# Varying a nanobody against a DUF309 protein

A lysine projects from a helix of the target, a DUF309 domain-containing protein from Verrucomicrobiota. The starting nanobody's CDR3 loop meets it with a salt bridge and backbone hydrogen bonds. The structures and binding effects described here are inferred by computation, not observed in experiments.

Target sequence: MSKKDHKVAALMEGIEAGEHDPHLVGYLRCFNSQKFYEAHDVLEALWLKDRTGPDGDFFKGMIQFAGAFVHLQKSRNRPAKVLFLRCTTYLSKYPSKFYALDVAGIIKLAKYNASFLEEFEGEGEMLLKNIPELNLNENYTAHKLAD

Starting nanobody: QVQLVESGGGLVQPGGSLRLSCAASGFTLDDDNLFIIGWFRQAPGQGLEAVAAILSKIGELYYADSVKGRFTISRDNSKNTLYLQMNSLRAEDTAVYYCAAMLDDPSDGSAMNRYWGQGTLVTVSS

Numbering runs sequentially along each chain, without an antibody scheme, and the lysine is target Lys111. Each candidate carries replacements in the nanobody and is compared with the incumbent, the best design so far.

## p.Ile36Val

What happens when Ile36 in CDR1 shrinks to valine? Predicted affinity falls sharply. Isoleucine rests against target Phe116 and Phe120, and the valine candidate has no reliable pose. The extra carbon may be needed to reach these rings.

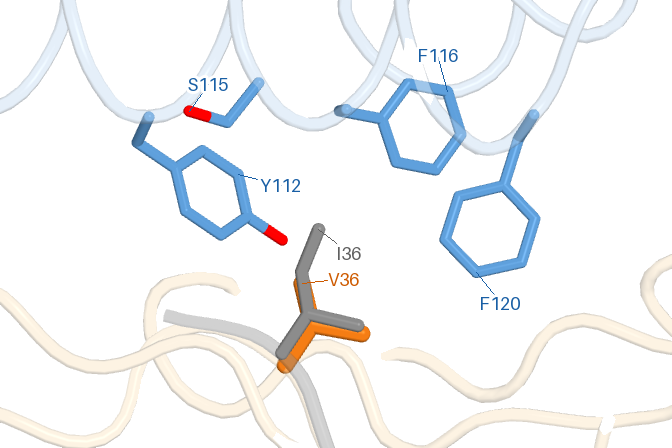
The p.Ile36Val replacement, with the old side chain gray, the new one orange, and target Tyr112, Ser115, Phe116 and Phe120 blue. Only one of the repeated predictions is pictured each time, with dashes for its possible hydrogen bonds; the description keeps to bonds found in a majority of the models.

## p.Met112Phe

How does phenylalanine fare in place of CDR3's Met112? In this background, it is computed to be strongly unfavorable. Methionine lies against target Lys111 and Ser115. The candidate cannot be placed with confidence, so no new contacts explain the loss.

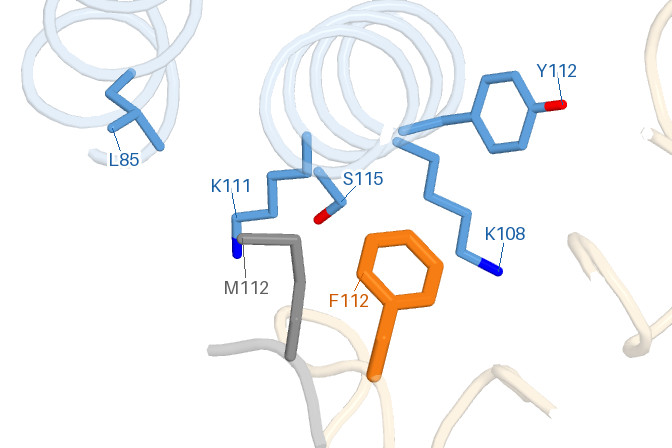
The p.Met112Phe replacement beside target Leu85, Lys108, Lys111, Tyr112 and Ser115.

## p.Arg114Asn

What if Arg114 in CDR3 becomes asparagine? The replacement is predicted to be neutral, and the incumbent stays. A salt bridge to target Glu119 gives way to packing against the same residue. The pose also changes, which obscures what the charge itself contributes.

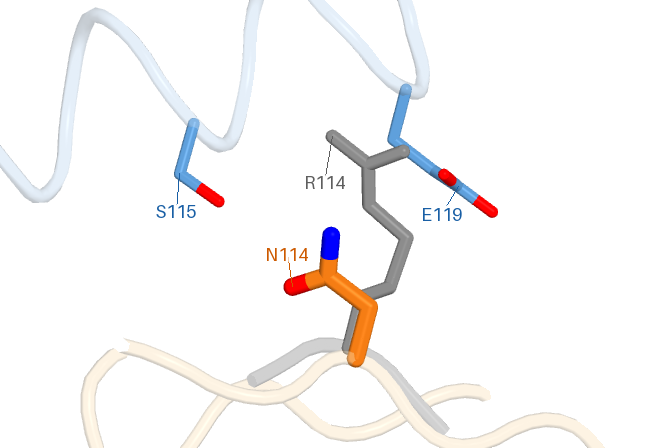
The p.Arg114Asn replacement near target Ser115 and Glu119, with the old binder overlaid on the new pose.

## p.Ala111Gly

Does reducing CDR3's Ala111 to glycine matter? Predicted affinity holds about level, and alanine is retained. The hydrogen bond to target Lys111 comes from the backbone and survives. Binder Leu55 gains contact with target Phe120, and binder Asp104 with target Lys108, without evident benefit.

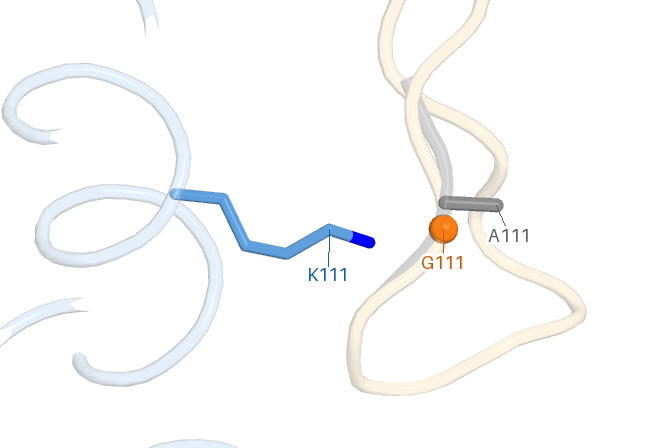
The p.Ala111Gly replacement next to target Lys111.

## p.Met112Gln/p.Arg114Lys

What comes of pairing glutamine at 112 with lysine at 114 in CDR3? The calculation strongly disfavors the pair. Methionine's packing on target Lys111 and Ser115 and arginine's bridge to target Glu119 are both at stake, and no dependable pose emerges. Glutamine may be too polar, but neither replacement can be blamed alone.

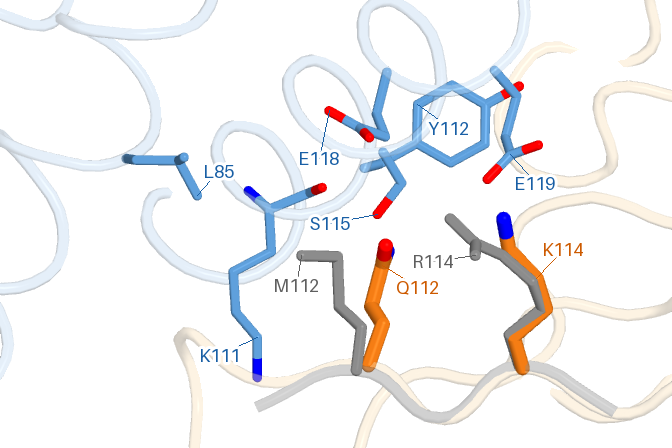
The p.Met112Gln/p.Arg114Lys candidate overlaid on the earlier pose, with target Leu85, Lys111, Tyr112, Ser115, Glu118 and Glu119.

## p.Ile58Asp

How does aspartate compare with Ile58 in CDR2? This candidate is less likely to bind, by the model. Isoleucine touches target Met126 while its backbone hydrogen-bonds to target Asn130. With aspartate the placement is uncertain, perhaps because a charge suits that greasy methionine poorly.

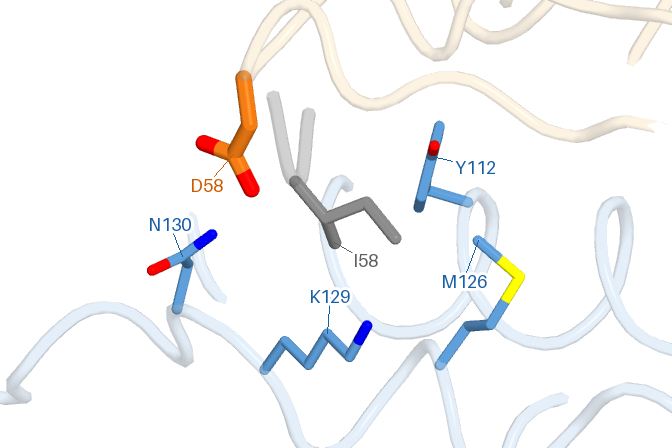
The p.Ile58Asp candidate overlaid on the earlier pose, near target Tyr112, Met126, Lys129 and Asn130.

## p.Asp104Gln

What follows when CDR3's Asp104 becomes glutamine? The change is predicted to be severely deleterious. Aspartate forms the salt bridge with target Lys111, which a neutral amide cannot reproduce. That loss may help explain why the model finds no convincing complex.

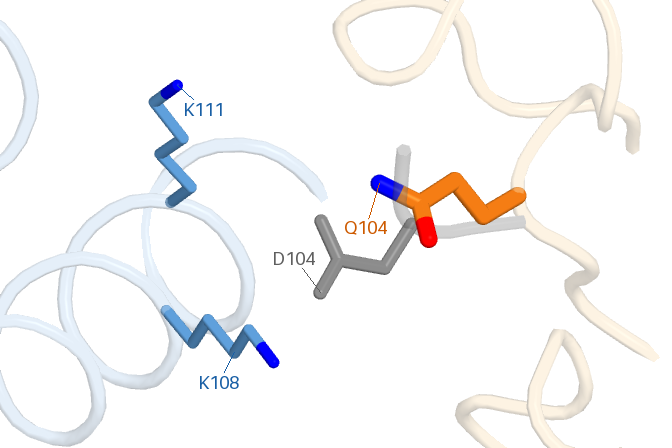
The p.Asp104Gln replacement with target Lys108 and Lys111.

## p.Ser110Asp

And if Ser110 in CDR3 becomes aspartate? Predicted affinity falls. Serine only grazes target Thr88, Thr89 and Lys111, and the candidate lacks a trustworthy pose. Despite the nearby lysine, a larger, charged group may be hard to accommodate here.

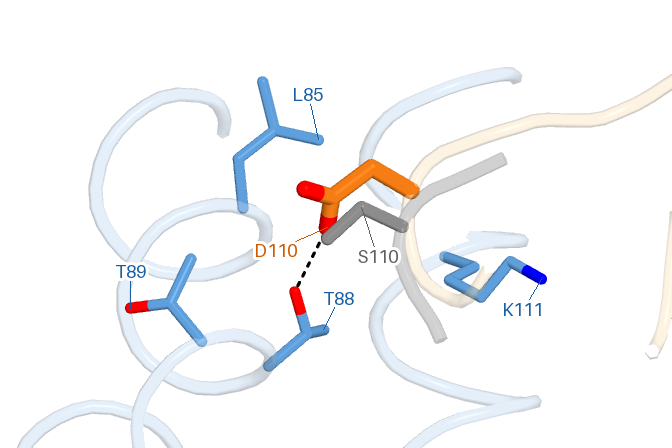
The p.Ser110Asp replacement among target Leu85, Thr88, Thr89 and Lys111.

## p.Ile58Gly

What does glycine do at CDR2 position 58? It is computed to be highly unfavorable. No side chain remains to meet target Met126, and the binding arrangement is unresolved. Glycine and aspartate could both, in principle, keep the backbone bond to target Asn130, so isoleucine's nonpolar bulk probably matters.

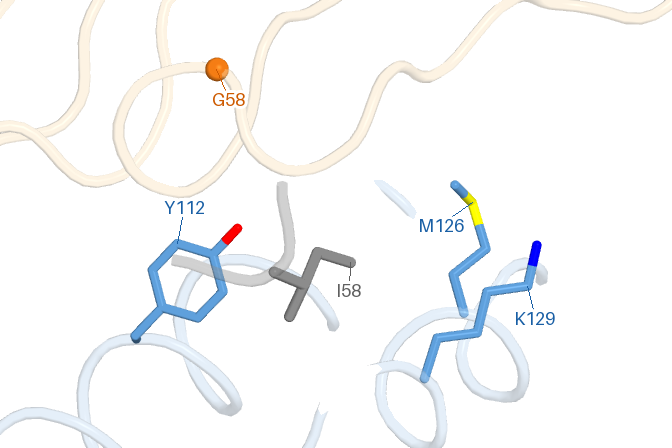
The p.Ile58Gly candidate overlaid on the earlier pose, beside target Tyr112, Met126 and Lys129.

## p.Ala111Tyr

How does tyrosine perform in place of CDR3's Ala111? The calculation is essentially indifferent, so the incumbent stands. The backbone bond to target Lys111 persists, although binder Met112 loses contact with that lysine. Glycine, alanine and tyrosine fare alike, suggesting that this position works through its backbone.

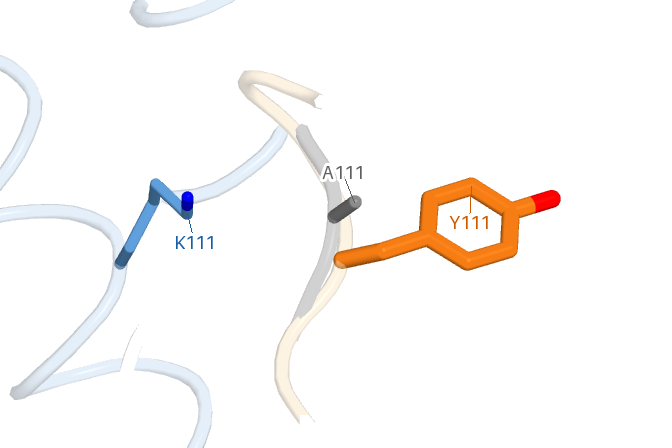
The p.Ala111Tyr replacement beside target Lys111.

## p.Asp104Glu

What about glutamate at CDR3 position 104? It is predicted to be deleterious. The charge that pairs with target Lys111 remains, yet the model settles on no clear pose. The loss is milder than with glutamine, which suggests that both charge and reach count.

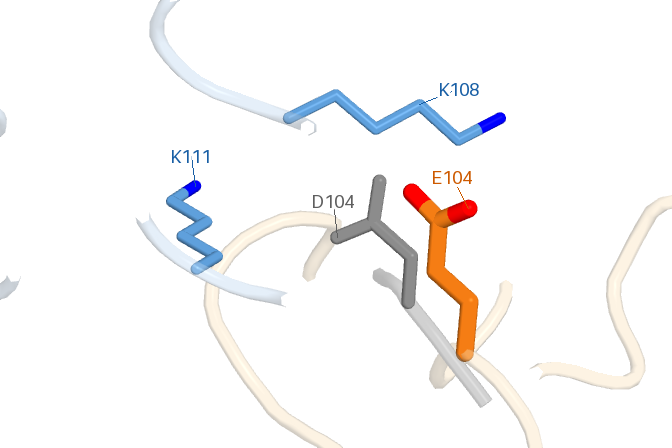
The p.Asp104Glu replacement near target Lys108 and Lys111.

## p.Lys57Met

What happens when Lys57 in CDR2 becomes methionine? Predicted affinity rises, and this candidate becomes the incumbent. Lysine contacts target Tyr112, whereas methionine also reaches target Lys108 and Leu109. An uncharged chain plausibly suits this nonpolar patch and avoids repulsion from Lys108.

Elsewhere, binder Leu55 picks up target Phe120. Binder Asp32 loses its salt bridge to target Lys108, and binder Met102 parts from target Ser115.

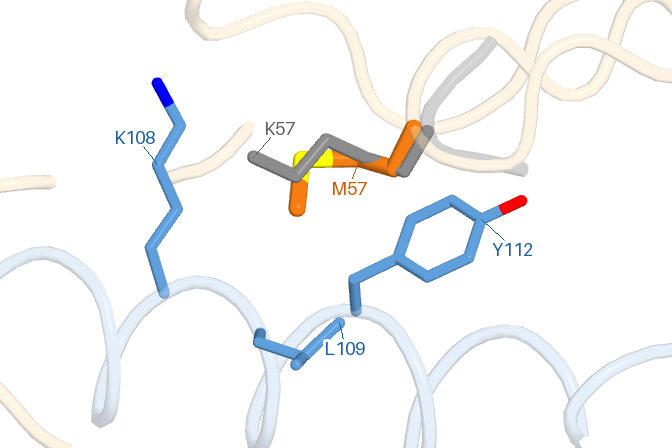
The p.Lys57Met replacement with target Lys108, Leu109 and Tyr112.

## p.Met112Phe with Met57

How does phenylalanine at CDR3 position 112 fare with Met57 present? It is favored by the calculation and carried forward. Its packing shifts from target Lys111 and Ser115 to Ala114 and Ser115, and binder Met102 regains Ser115. These small target residues may leave room for a ring. The same replacement is strongly disfavored in the starting design, so background matters, though the contacts do not show why.

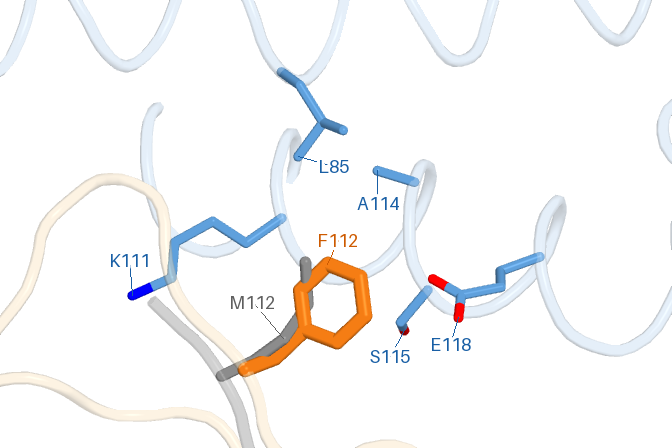
The p.Met112Phe replacement among target Leu85, Lys111, Ala114, Ser115 and Glu118.

## p.Ala53Ile

What if CDR2's Ala53 grows into isoleucine? By the model, binding becomes much less likely. Either residue touches target Phe120, but with isoleucine binder Leu55 loses that ring, while binder Tyr62 gains target Met126. The branched side chain may crowd the packing around Phe120.

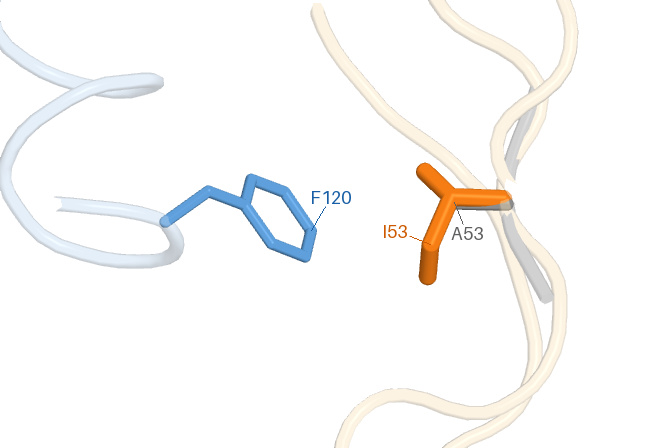
The p.Ala53Ile replacement beside target Phe120.

## p.Pro106Gly

Does exchanging Pro106 in CDR3 for glycine make a difference? Predicted affinity drops steeply. Proline only brushes target Lys111, so direct contact hardly explains why the candidate has no credible pose. Its rigid ring may hold the loop in shape around that lysine.

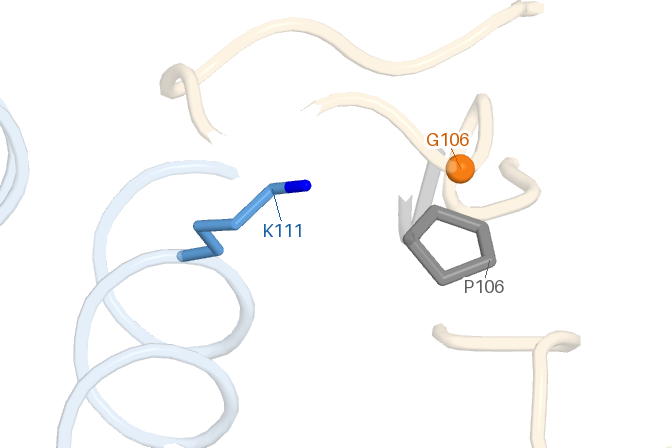
The p.Pro106Gly replacement near target Lys111.

## p.Ser56Pro/p.Met102Val

What results from proline at CDR2 position 56 together with valine at CDR3 position 102? The pair is predicted to be strongly beneficial, and both are kept. Neither serine nor proline at 56 makes lasting contact with the target. Valine retains methionine's contact with target Glu119 but gives up Ser115. Binder Ile36 trades target Phe116 for Glu119, and binder Met57 leaves target Leu109.

These contacts do not readily explain the gain. Proline may stiffen CDR2, or valine may let the surfaces settle together, but their contributions cannot be separated.

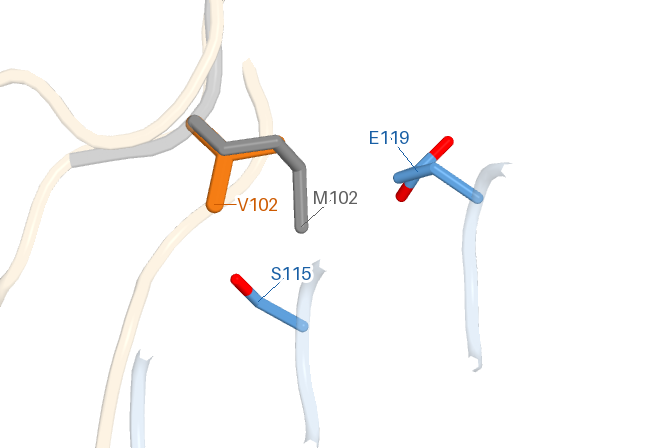
The p.Met102Val replacement with target Ser115 and Glu119.

## p.Ser56Pro/p.Lys57Met/p.Met102Val/p.Met112Phe

The best design overall combines these replacements and is, by the model, far more likely to bind than the start. Its interface is predicted with confidence.

Final nanobody: QVQLVESGGGLVQPGGSLRLSCAASGFTLDDDNLFIIGWFRQAPGQGLEAVAAILPMIGELYYADSVKGRFTISRDNSKNTLYLQMNSLRAEDTAVYYCAAVLDDPSDGSAFNRYWGQGTLVTVSS

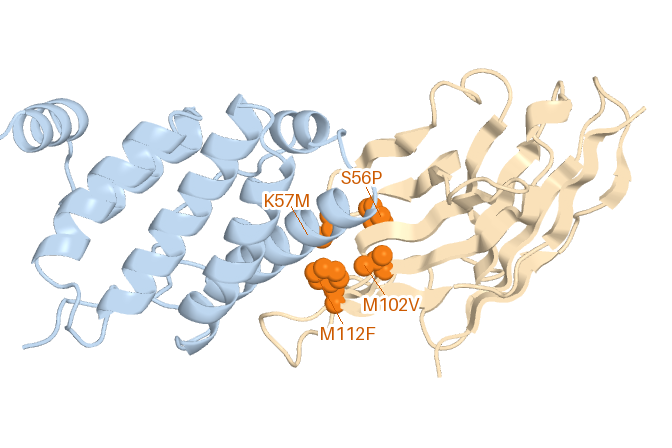
The whole final complex, with the target pale blue, the binder pale orange, and side chains that differ from the start as orange spheres.

## What this target wants from a binder

At target Lys111, the predictions favor a short acid, binder Asp104, supported by backbone hydrogen bonds from binder Asp105, Asp108 and Ala111. Proline is preferred to glycine at binder position 106, while the side chain at 111 can vary. Binder Ser110 hydrogen-bonds to target Thr88 in the final model.

Around target Phe120, they favor closely fitted nonpolar packing, supplied by binder Ile36, Ala50, Ala53, Leu55 and Tyr62. Target Tyr112 likewise takes hydrophobic partners in binder Phe35, Met57 and Ile58. With Met57 present, phenylalanine suits binder position 112, ending up against target Leu85, Lys111, Ala114 and Ser115. Binder Pro56 and Val102 are favored as a pair. Binder Arg114 bridges to target Glu118 and Glu119, although asparagine does about as well in the starting design.

In the binder, the predictions argue against shrinking Ile36, enlarging Ala53, stripping the side chain from Ile58, placing aspartate at 58 or 110, and lengthening or neutralizing Asp104.